Side-chain swaps in a minibinder against a GreA/GreB family elongation factor

A methionine on a target helix sits amid the site considered here, with valine, leucine and alanine nearby and arginines, tyrosines and an aspartate around them. The target is a GreA/GreB family elongation factor from Devosia sp., possibly a single domain of it, and the binder is a helical miniprotein of 63 residues. Every structure and every verdict on binding below comes from computation, not from experiment.

Target sequence: MLSRITQAMRRLSPCDLPEMKVAPPITLTDIEHRRLNVLAMAGSGHDATASDRMYWELDRARIVPEAELAAGTVRMGSIVSYRTDGGVVGNITLVYPDQADSSGRTSILSPLGTALIGVSVGDSIPWSSEDGRPVTLTVTSVSGP

Starting binder: SGERERLYRETFSRIAAVLDLDRKMYAAMSRAELRATFSGFMAQLTEAEVQQMLDDIEIYLAL

Predicted structure:
């Protein structure tokens, strides 16, 4: 599974929704930027929608030294809490795919992981409820790695 | 966007699918062995693109 769309059916990506505001560019180190590019390329044959979203984010990403990464910005290894306006509350740790598990370590290639990378505490992004309706996901805390 | 970038990404995607069949075996290969193994996939790439592709393969296998 390589996108925020469930394996049972495809969902609208945040980029497909009309009038959604454009999220600010994500901030990454050069190493993370290259690794994510490689992962997006590997996944493009399996889930084109997730890979297209990741390419869009990577093409516009701001690349900075490690010391310039802002506190409270989601990065690889972050522990992220979020809520939706549909009442869903969640907490995950953002990881590379081989580290993902059922205990909250969520792959960067998952729909949720792809949507969260680079988002700051207090910011909101477009999301989809389980029935495919547009909702807003808000990041409430970021800590770690 | 460009046609070269698309060719590069599609080539890597095809190689990655093969790598996933036995990641440990491919991770043990030298750069020269990887180049020889995937030379057919990379036939339309420039030498600079081939070198970048080999770098990206090595990155992928380490993830």
């Amino acid at each position: 599974m390589l996108s925020r769309i469930t394996q049972a059916m495809r969902r609208l990506s945040p980029c497909d929704l009309p009038e959604m505001k454009v999220a600010p560019p994500i901030t990454l180190t050069d190493i993370e930027h290259r690794r994510l590019n490689v992962l997006a390329m590997a996944g493009s044959g399996h889930d084109a929608t997730a890979s297209d979203r990741m390419y869009w984010e990577l093409d516009r990403a701001r690349i900075v030294p490690e010391a310039e990464l802002a506190a409270g910005t989601v990065r690889m290894g972050s522990i992220v809490s979020y809520r939706t306006d549909g009442g869903v509350v969640g907490n995950i740790t953002l990881v590379y795919p081989d580290q993902a598990d059922s205990s909250g370590r969520t792959s960067i290639l998952s729909p949720l992981g792809t949507a969260l990378i680079g988002v700051s505490v207090g910011d909101s992004i477009p999301w989809s409820s389980e029935d495919g309706r547009p909702v807003t996901l808000t990041v409430t805390s970021v800590s770690g790695p | 966007s460009g046609e070269r970038e698309r060719l590069y990404r599609e080539t890597f995607s095809r190689i990655a699918a093969v790598l996933d069949l036995d990641r440990k075996m491919y991770a043990a290969m030298s750069r020269a062995e990887l180049r020889a193994t995937f030379s057919g996939f990379m036939a339309q790439l420039t030498e600079a693109e081939v070198q970048q592709m080999l770098d990206d393969i090595e990155i992928y296998l380490a993830l």

In the starting model, the binder's first helix lays Tyr8, Arg9, Phe12 and Ala16 against a target surface formed by Val38, Met41, Ala42 and Tyr55. The binder's fourth helix and tail add Asp56, Ile59, Tyr60 and Leu63, which meet the target's Arg34, Arg35, Val38, Leu39, Ala42 and Tyr96. Each mutant carries a swap in the binder and is compared with the incumbent, the best design so far, which at first is the starting sequence.

With D56V, the modelled interface deteriorates sharply. The binder's Asp56, on the fourth helix, forms a salt bridge with the target's Arg34 and rests against Val38. Valine keeps the Val38 contact but has no charge to offer the arginine, and the binder shifts on the target. The ion pair probably helps to fix its position.

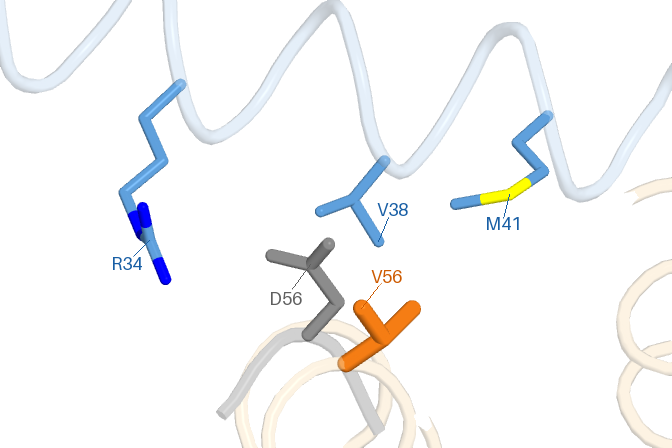
D56V beside the target's Arg34, Val38 and Met41, with the old side chain in gray, the new one in orange and target residues in blue. These views use one predicted model apiece and draw its polar contacts as dashes; a bond that most other predictions lack is treated as absent in the text.

S13R performs about as well as the incumbent in silico. Ser13, on the binder's first helix, hydrogen-bonds to the target's Ser44 and to the backbone of Gly45. Arginine makes neither bond and only grazes Met41 and Ala42, so those bonds seem to contribute little. The serine stays.

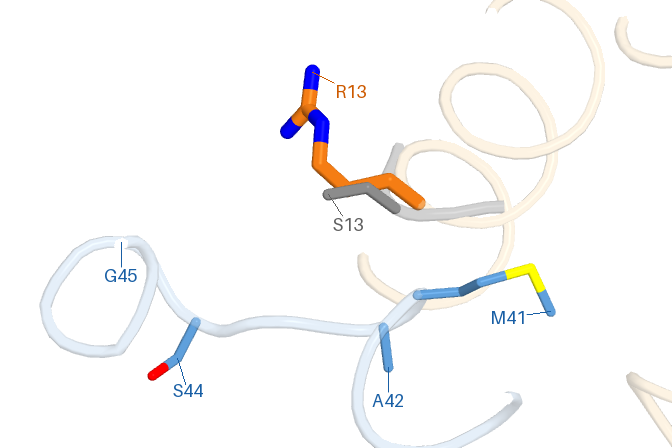
S13R with the target's Met41, Ala42, Ser44 and Gly45.

The modelled interaction gets weaker with Y60R. The ring of Tyr60, on the binder's fourth helix, covers the target's Val38, Leu39 and Ala42, whereas arginine retains only Val38. A flexible, charged side chain is probably a poor substitute for a broad ring on this nonpolar patch.

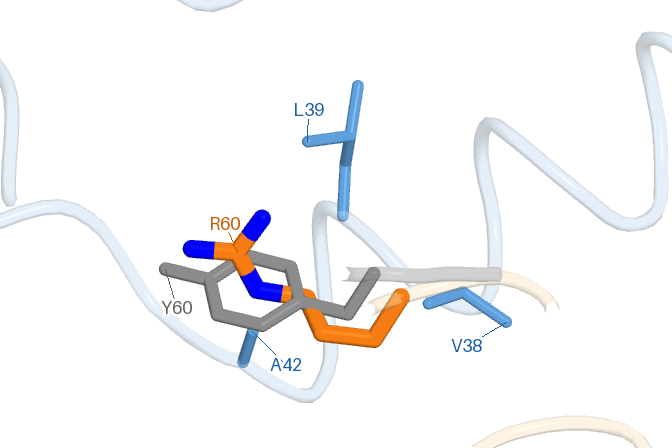
Y60R with the target's Val38, Leu39 and Ala42.

L63V underperforms in silico. Leu63, the binder's C-terminal residue, lies against the target's Arg35, Leu39 and Tyr96. The shorter valine still meets the first two but no longer reaches Tyr96, which suggests that the length of leucine is useful here.

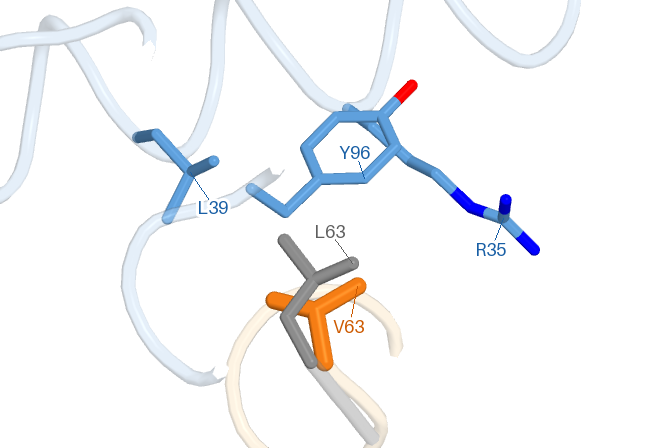
L63V with the target's Arg35, Leu39 and Tyr96.

S13N leaves the modelled interface essentially level. Asparagine trades the serine's hydrogen bonds for one to the backbone of the target's Met41, and the binder's Tyr60 loses touch with Leu39. The alternative bond brings no evident advantage, and the swap is not kept.

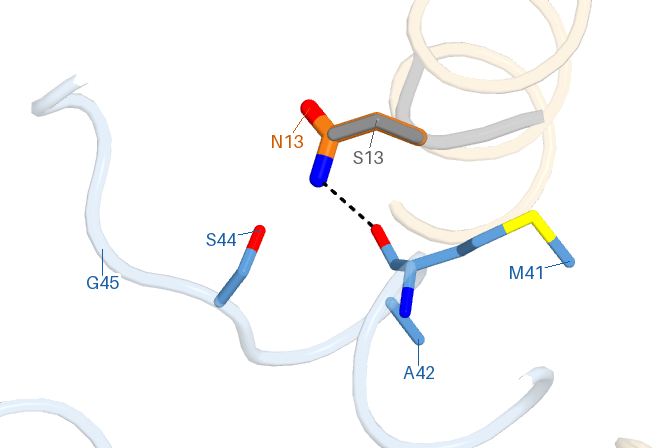
S13N with the target's Met41, Ala42, Ser44 and Gly45.

D56E makes the modelled interaction weaker. Glutamate preserves the negative charge, yet it lies against the target's Val38 and Met41 without forming the salt bridge to Arg34. The binder's Ile59 picks up a contact with that arginine, apparently too little to compensate. Charge alone seems insufficient, since an extra methylene can put the carboxylate in the wrong place.

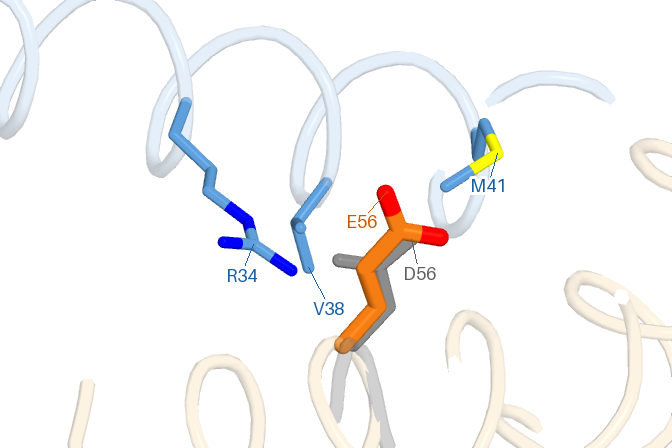
D56E with the target's Arg34, Val38 and Met41.

With L21Q, the modelled interface improves. Position 21, on the binder's first helix, has no persistent contact with the target as either leucine or glutamine, so direct contacts do not explain the gain. A polar residue might suit the binder's own structure better, but that is conjecture. This mutant becomes the incumbent. In its model, the binder's Ser13 bonds only to Gly45, and Arg9 lacks the salt bridge it made with the target's Asp59 at the start.

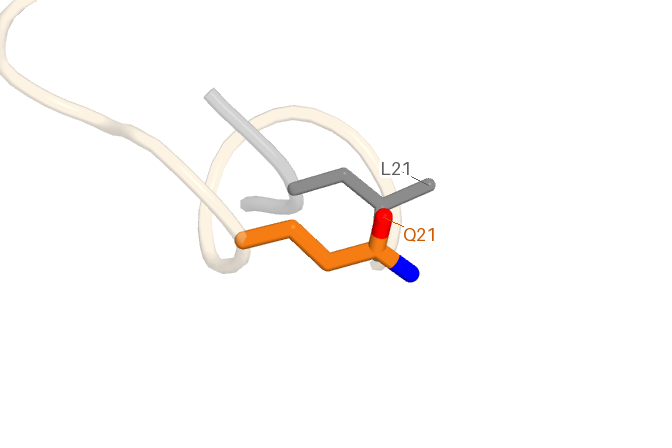
L21Q, with no target residue close enough to be drawn.

S13A neither outperforms nor underperforms the new incumbent in silico. Alanine gives up the hydrogen bond to the target's Gly45 backbone and merely brushes Met41 and Ser44. Since arginine, asparagine and alanine all fare much like serine, this position appears tolerant of both size and polarity. Ser13 is retained.

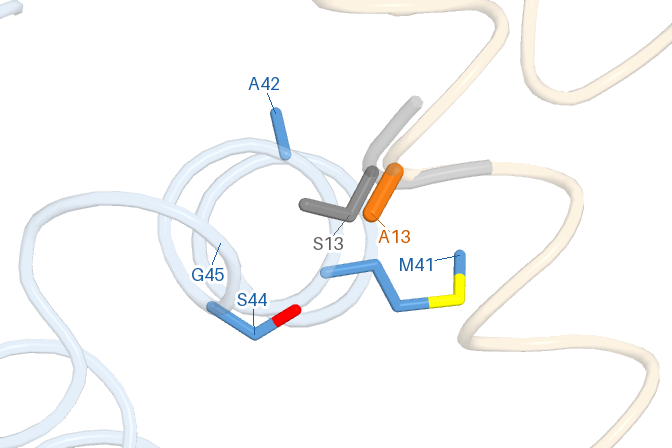
S13A with the target's Met41, Ala42, Ser44 and Gly45.

R9M makes the modelled interaction much weaker. Arg9, on the binder's first helix, lies along the target's Met41 and Tyr55, while methionine keeps only Met41. The swap removes both the tyrosine contact and a positive charge in the neighborhood of the target's Asp59. Either loss could matter, and this mutant does not separate them.

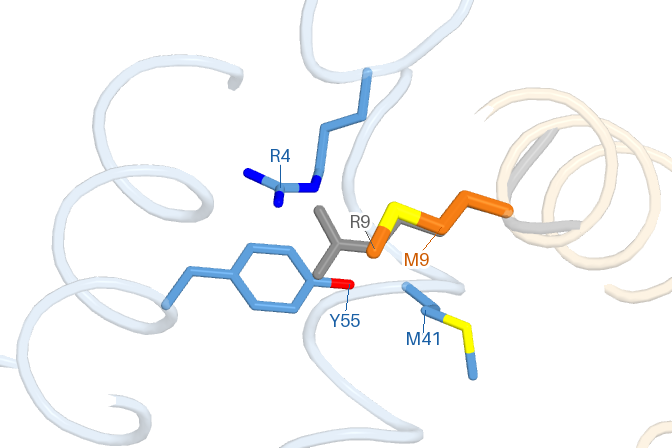
R9M, with the old binder laid onto the new pose and the target's Arg4, Met41 and Tyr55 drawn.

The modelled interface deteriorates with F12L. Phe12, on the binder's first helix, spans the target's Val38, Met41 and Ala42, and leucine holds on to Met41 alone. Although both side chains are hydrophobic, the smaller one seems unable to fill the space over this patch.

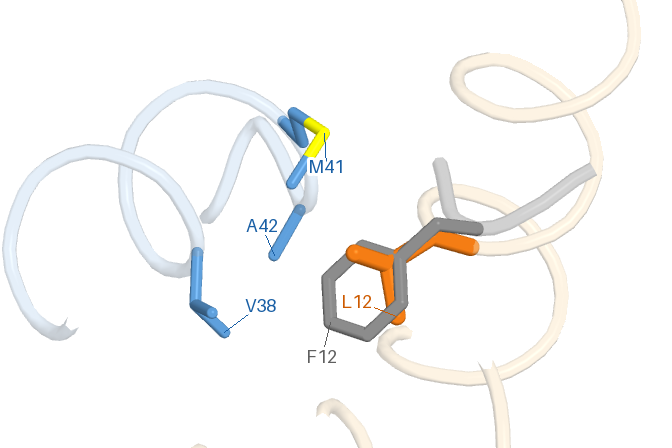
F12L with the target's Val38, Met41 and Ala42.

F12Y underperforms by a wide margin in silico. Tyrosine still rests on the target's Met41 and Ala42, but a hydrogen bond to the backbone of Val38 replaces the nonpolar contact with that residue. The likely cost is fitting a hydroxyl into a snug, greasy site, which the new bond fails to repay. Together with the leucine result, this points to a need for a ring with no polar tip.

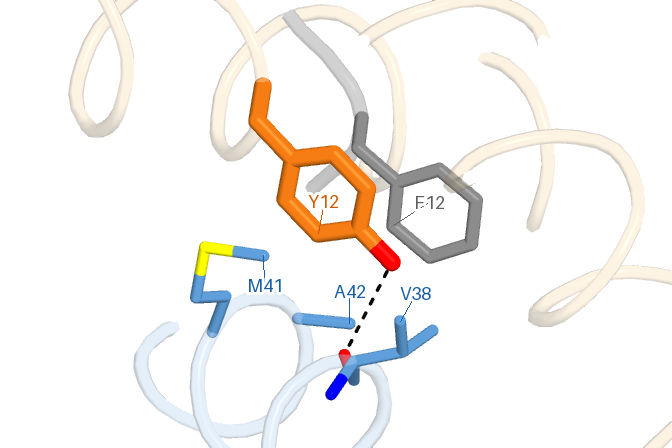
F12Y with the target's Val38, Met41 and Ala42.

Y8M yields a weaker modelled interaction. Tyr8, one turn before Phe12 in the binder, leans on the target's Met41, whereas methionine finds no lasting contact with the target. The rigid ring presumably covers Met41 more reliably than a flexible chain can.

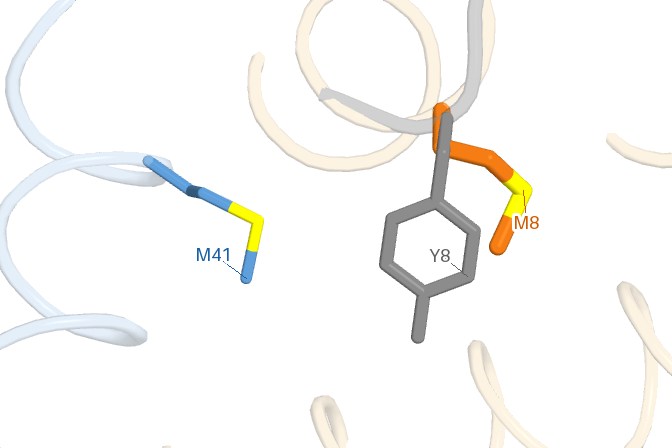
Y8M with the target's Met41.

Under I59V, the modelled interface deteriorates. Ile59, on the binder's fourth helix, touches the target's Arg34, Arg35 and Val38 in the incumbent, and valine touches the same residues. The contacts therefore leave the result unexplained, although a side chain one carbon smaller may fit less closely.

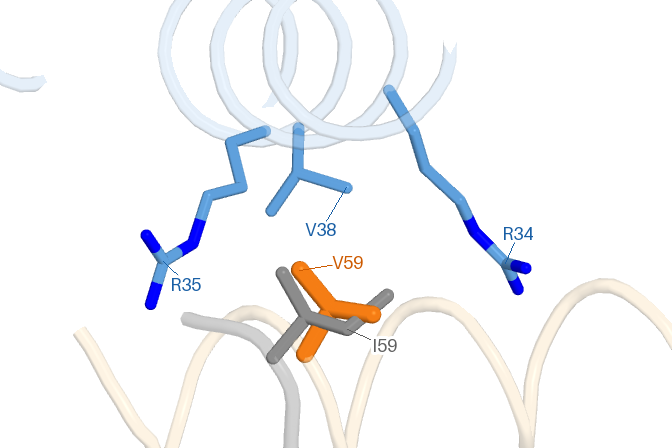
I59V with the target's Arg34, Arg35 and Val38.

F41Y outperforms the incumbent in silico. The binder's residue 41 lies on its third helix, and neither phenylalanine nor tyrosine there stays in contact with the target. Any benefit of the added hydroxyl is presumably indirect, and the contacts do not reveal its source. The swap is carried forward, so the incumbent now bears L21Q/F41Y.

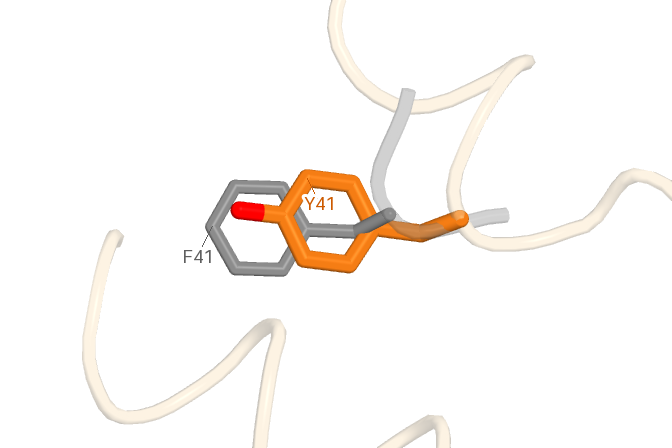
F41Y, with no target residue near enough to be drawn.

The modelled interaction becomes far weaker with D56W. Tryptophan lies against the target's Val38 and Met41 but forfeits the salt bridge to Arg34. The binder shifts, and its Tyr8 comes away from Met41, perhaps because the bulky ring must be accommodated. All three replacements for Asp56 lose the bridge, and the two uncharged ones fare worst.

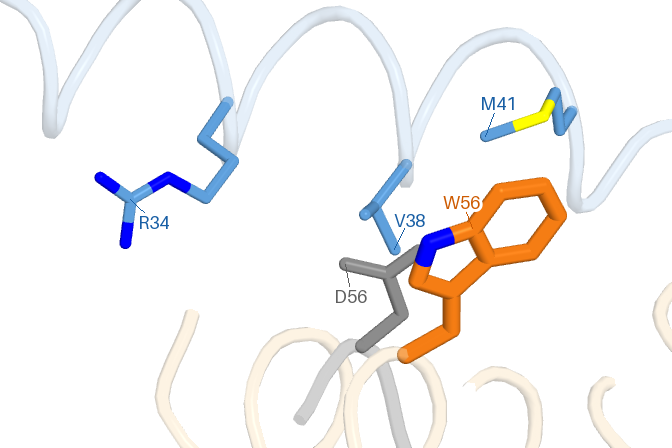
D56W with the target's Arg34, Val38 and Met41.

R9K leaves the modelled interaction about as strong as before. Like arginine, lysine lies against the target's Met41 and Tyr55. Set beside the methionine result, this suggests that the position needs a long, positively charged side chain that reaches the tyrosine, though not a guanidinium group in particular. The incumbent keeps Arg9.

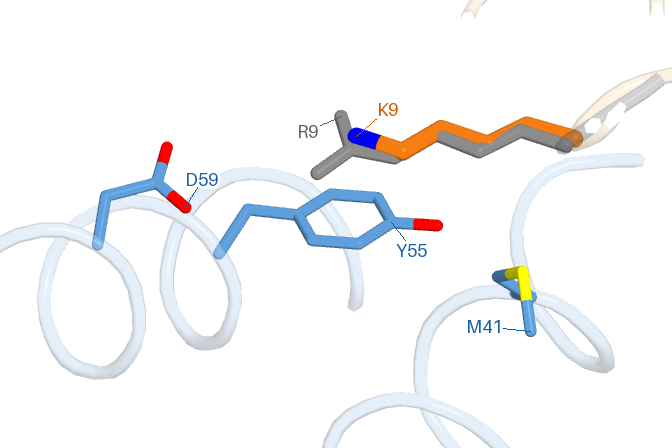
R9K with the target's Met41, Tyr55 and Asp59.

The best design overall is L21Q/F41Y. It far outperforms the starting binder in silico, and its interface is predicted with confidence. Both retained swaps lie outside the contact surface, and every binder residue that touches the target keeps its starting identity.

Final binder: SGERERLYRETFSRIAAVLDQDRKMYAAMSRAELRATFSGYMAQLTEAEVQQMLDDIEIYLAL

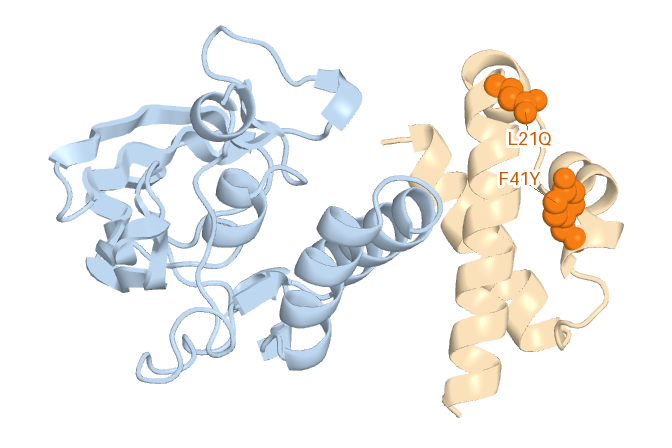
The whole final complex, with the target in pale blue, the binder in pale orange and the side chains that differ from the start as orange spheres.

The predictions favor a binder that covers the target's Val38, Met41 and Ala42 with aromatic rings: phenylalanine at binder position 12, flanked by tyrosines at 8 and 60. They favor isoleucine at 59 against the target's Arg35 and Val38, and leucine at 63 to reach Tyr96. Two charged positions complete the interface, with aspartate at 56 pairing with the target's Arg34, and arginine or lysine at 9 lying along Met41 and Tyr55. Position 13 accepts varied side chains, and the more polar residues tried at 21 and 41 help for reasons the contacts do not show. The changes to avoid, on these predictions, are shrinking the hydrophobic side chains, replacing the contact rings with flexible chains, adding a hydroxyl at 12, removing the charge at 9, and lengthening or neutralizing the acid at 56.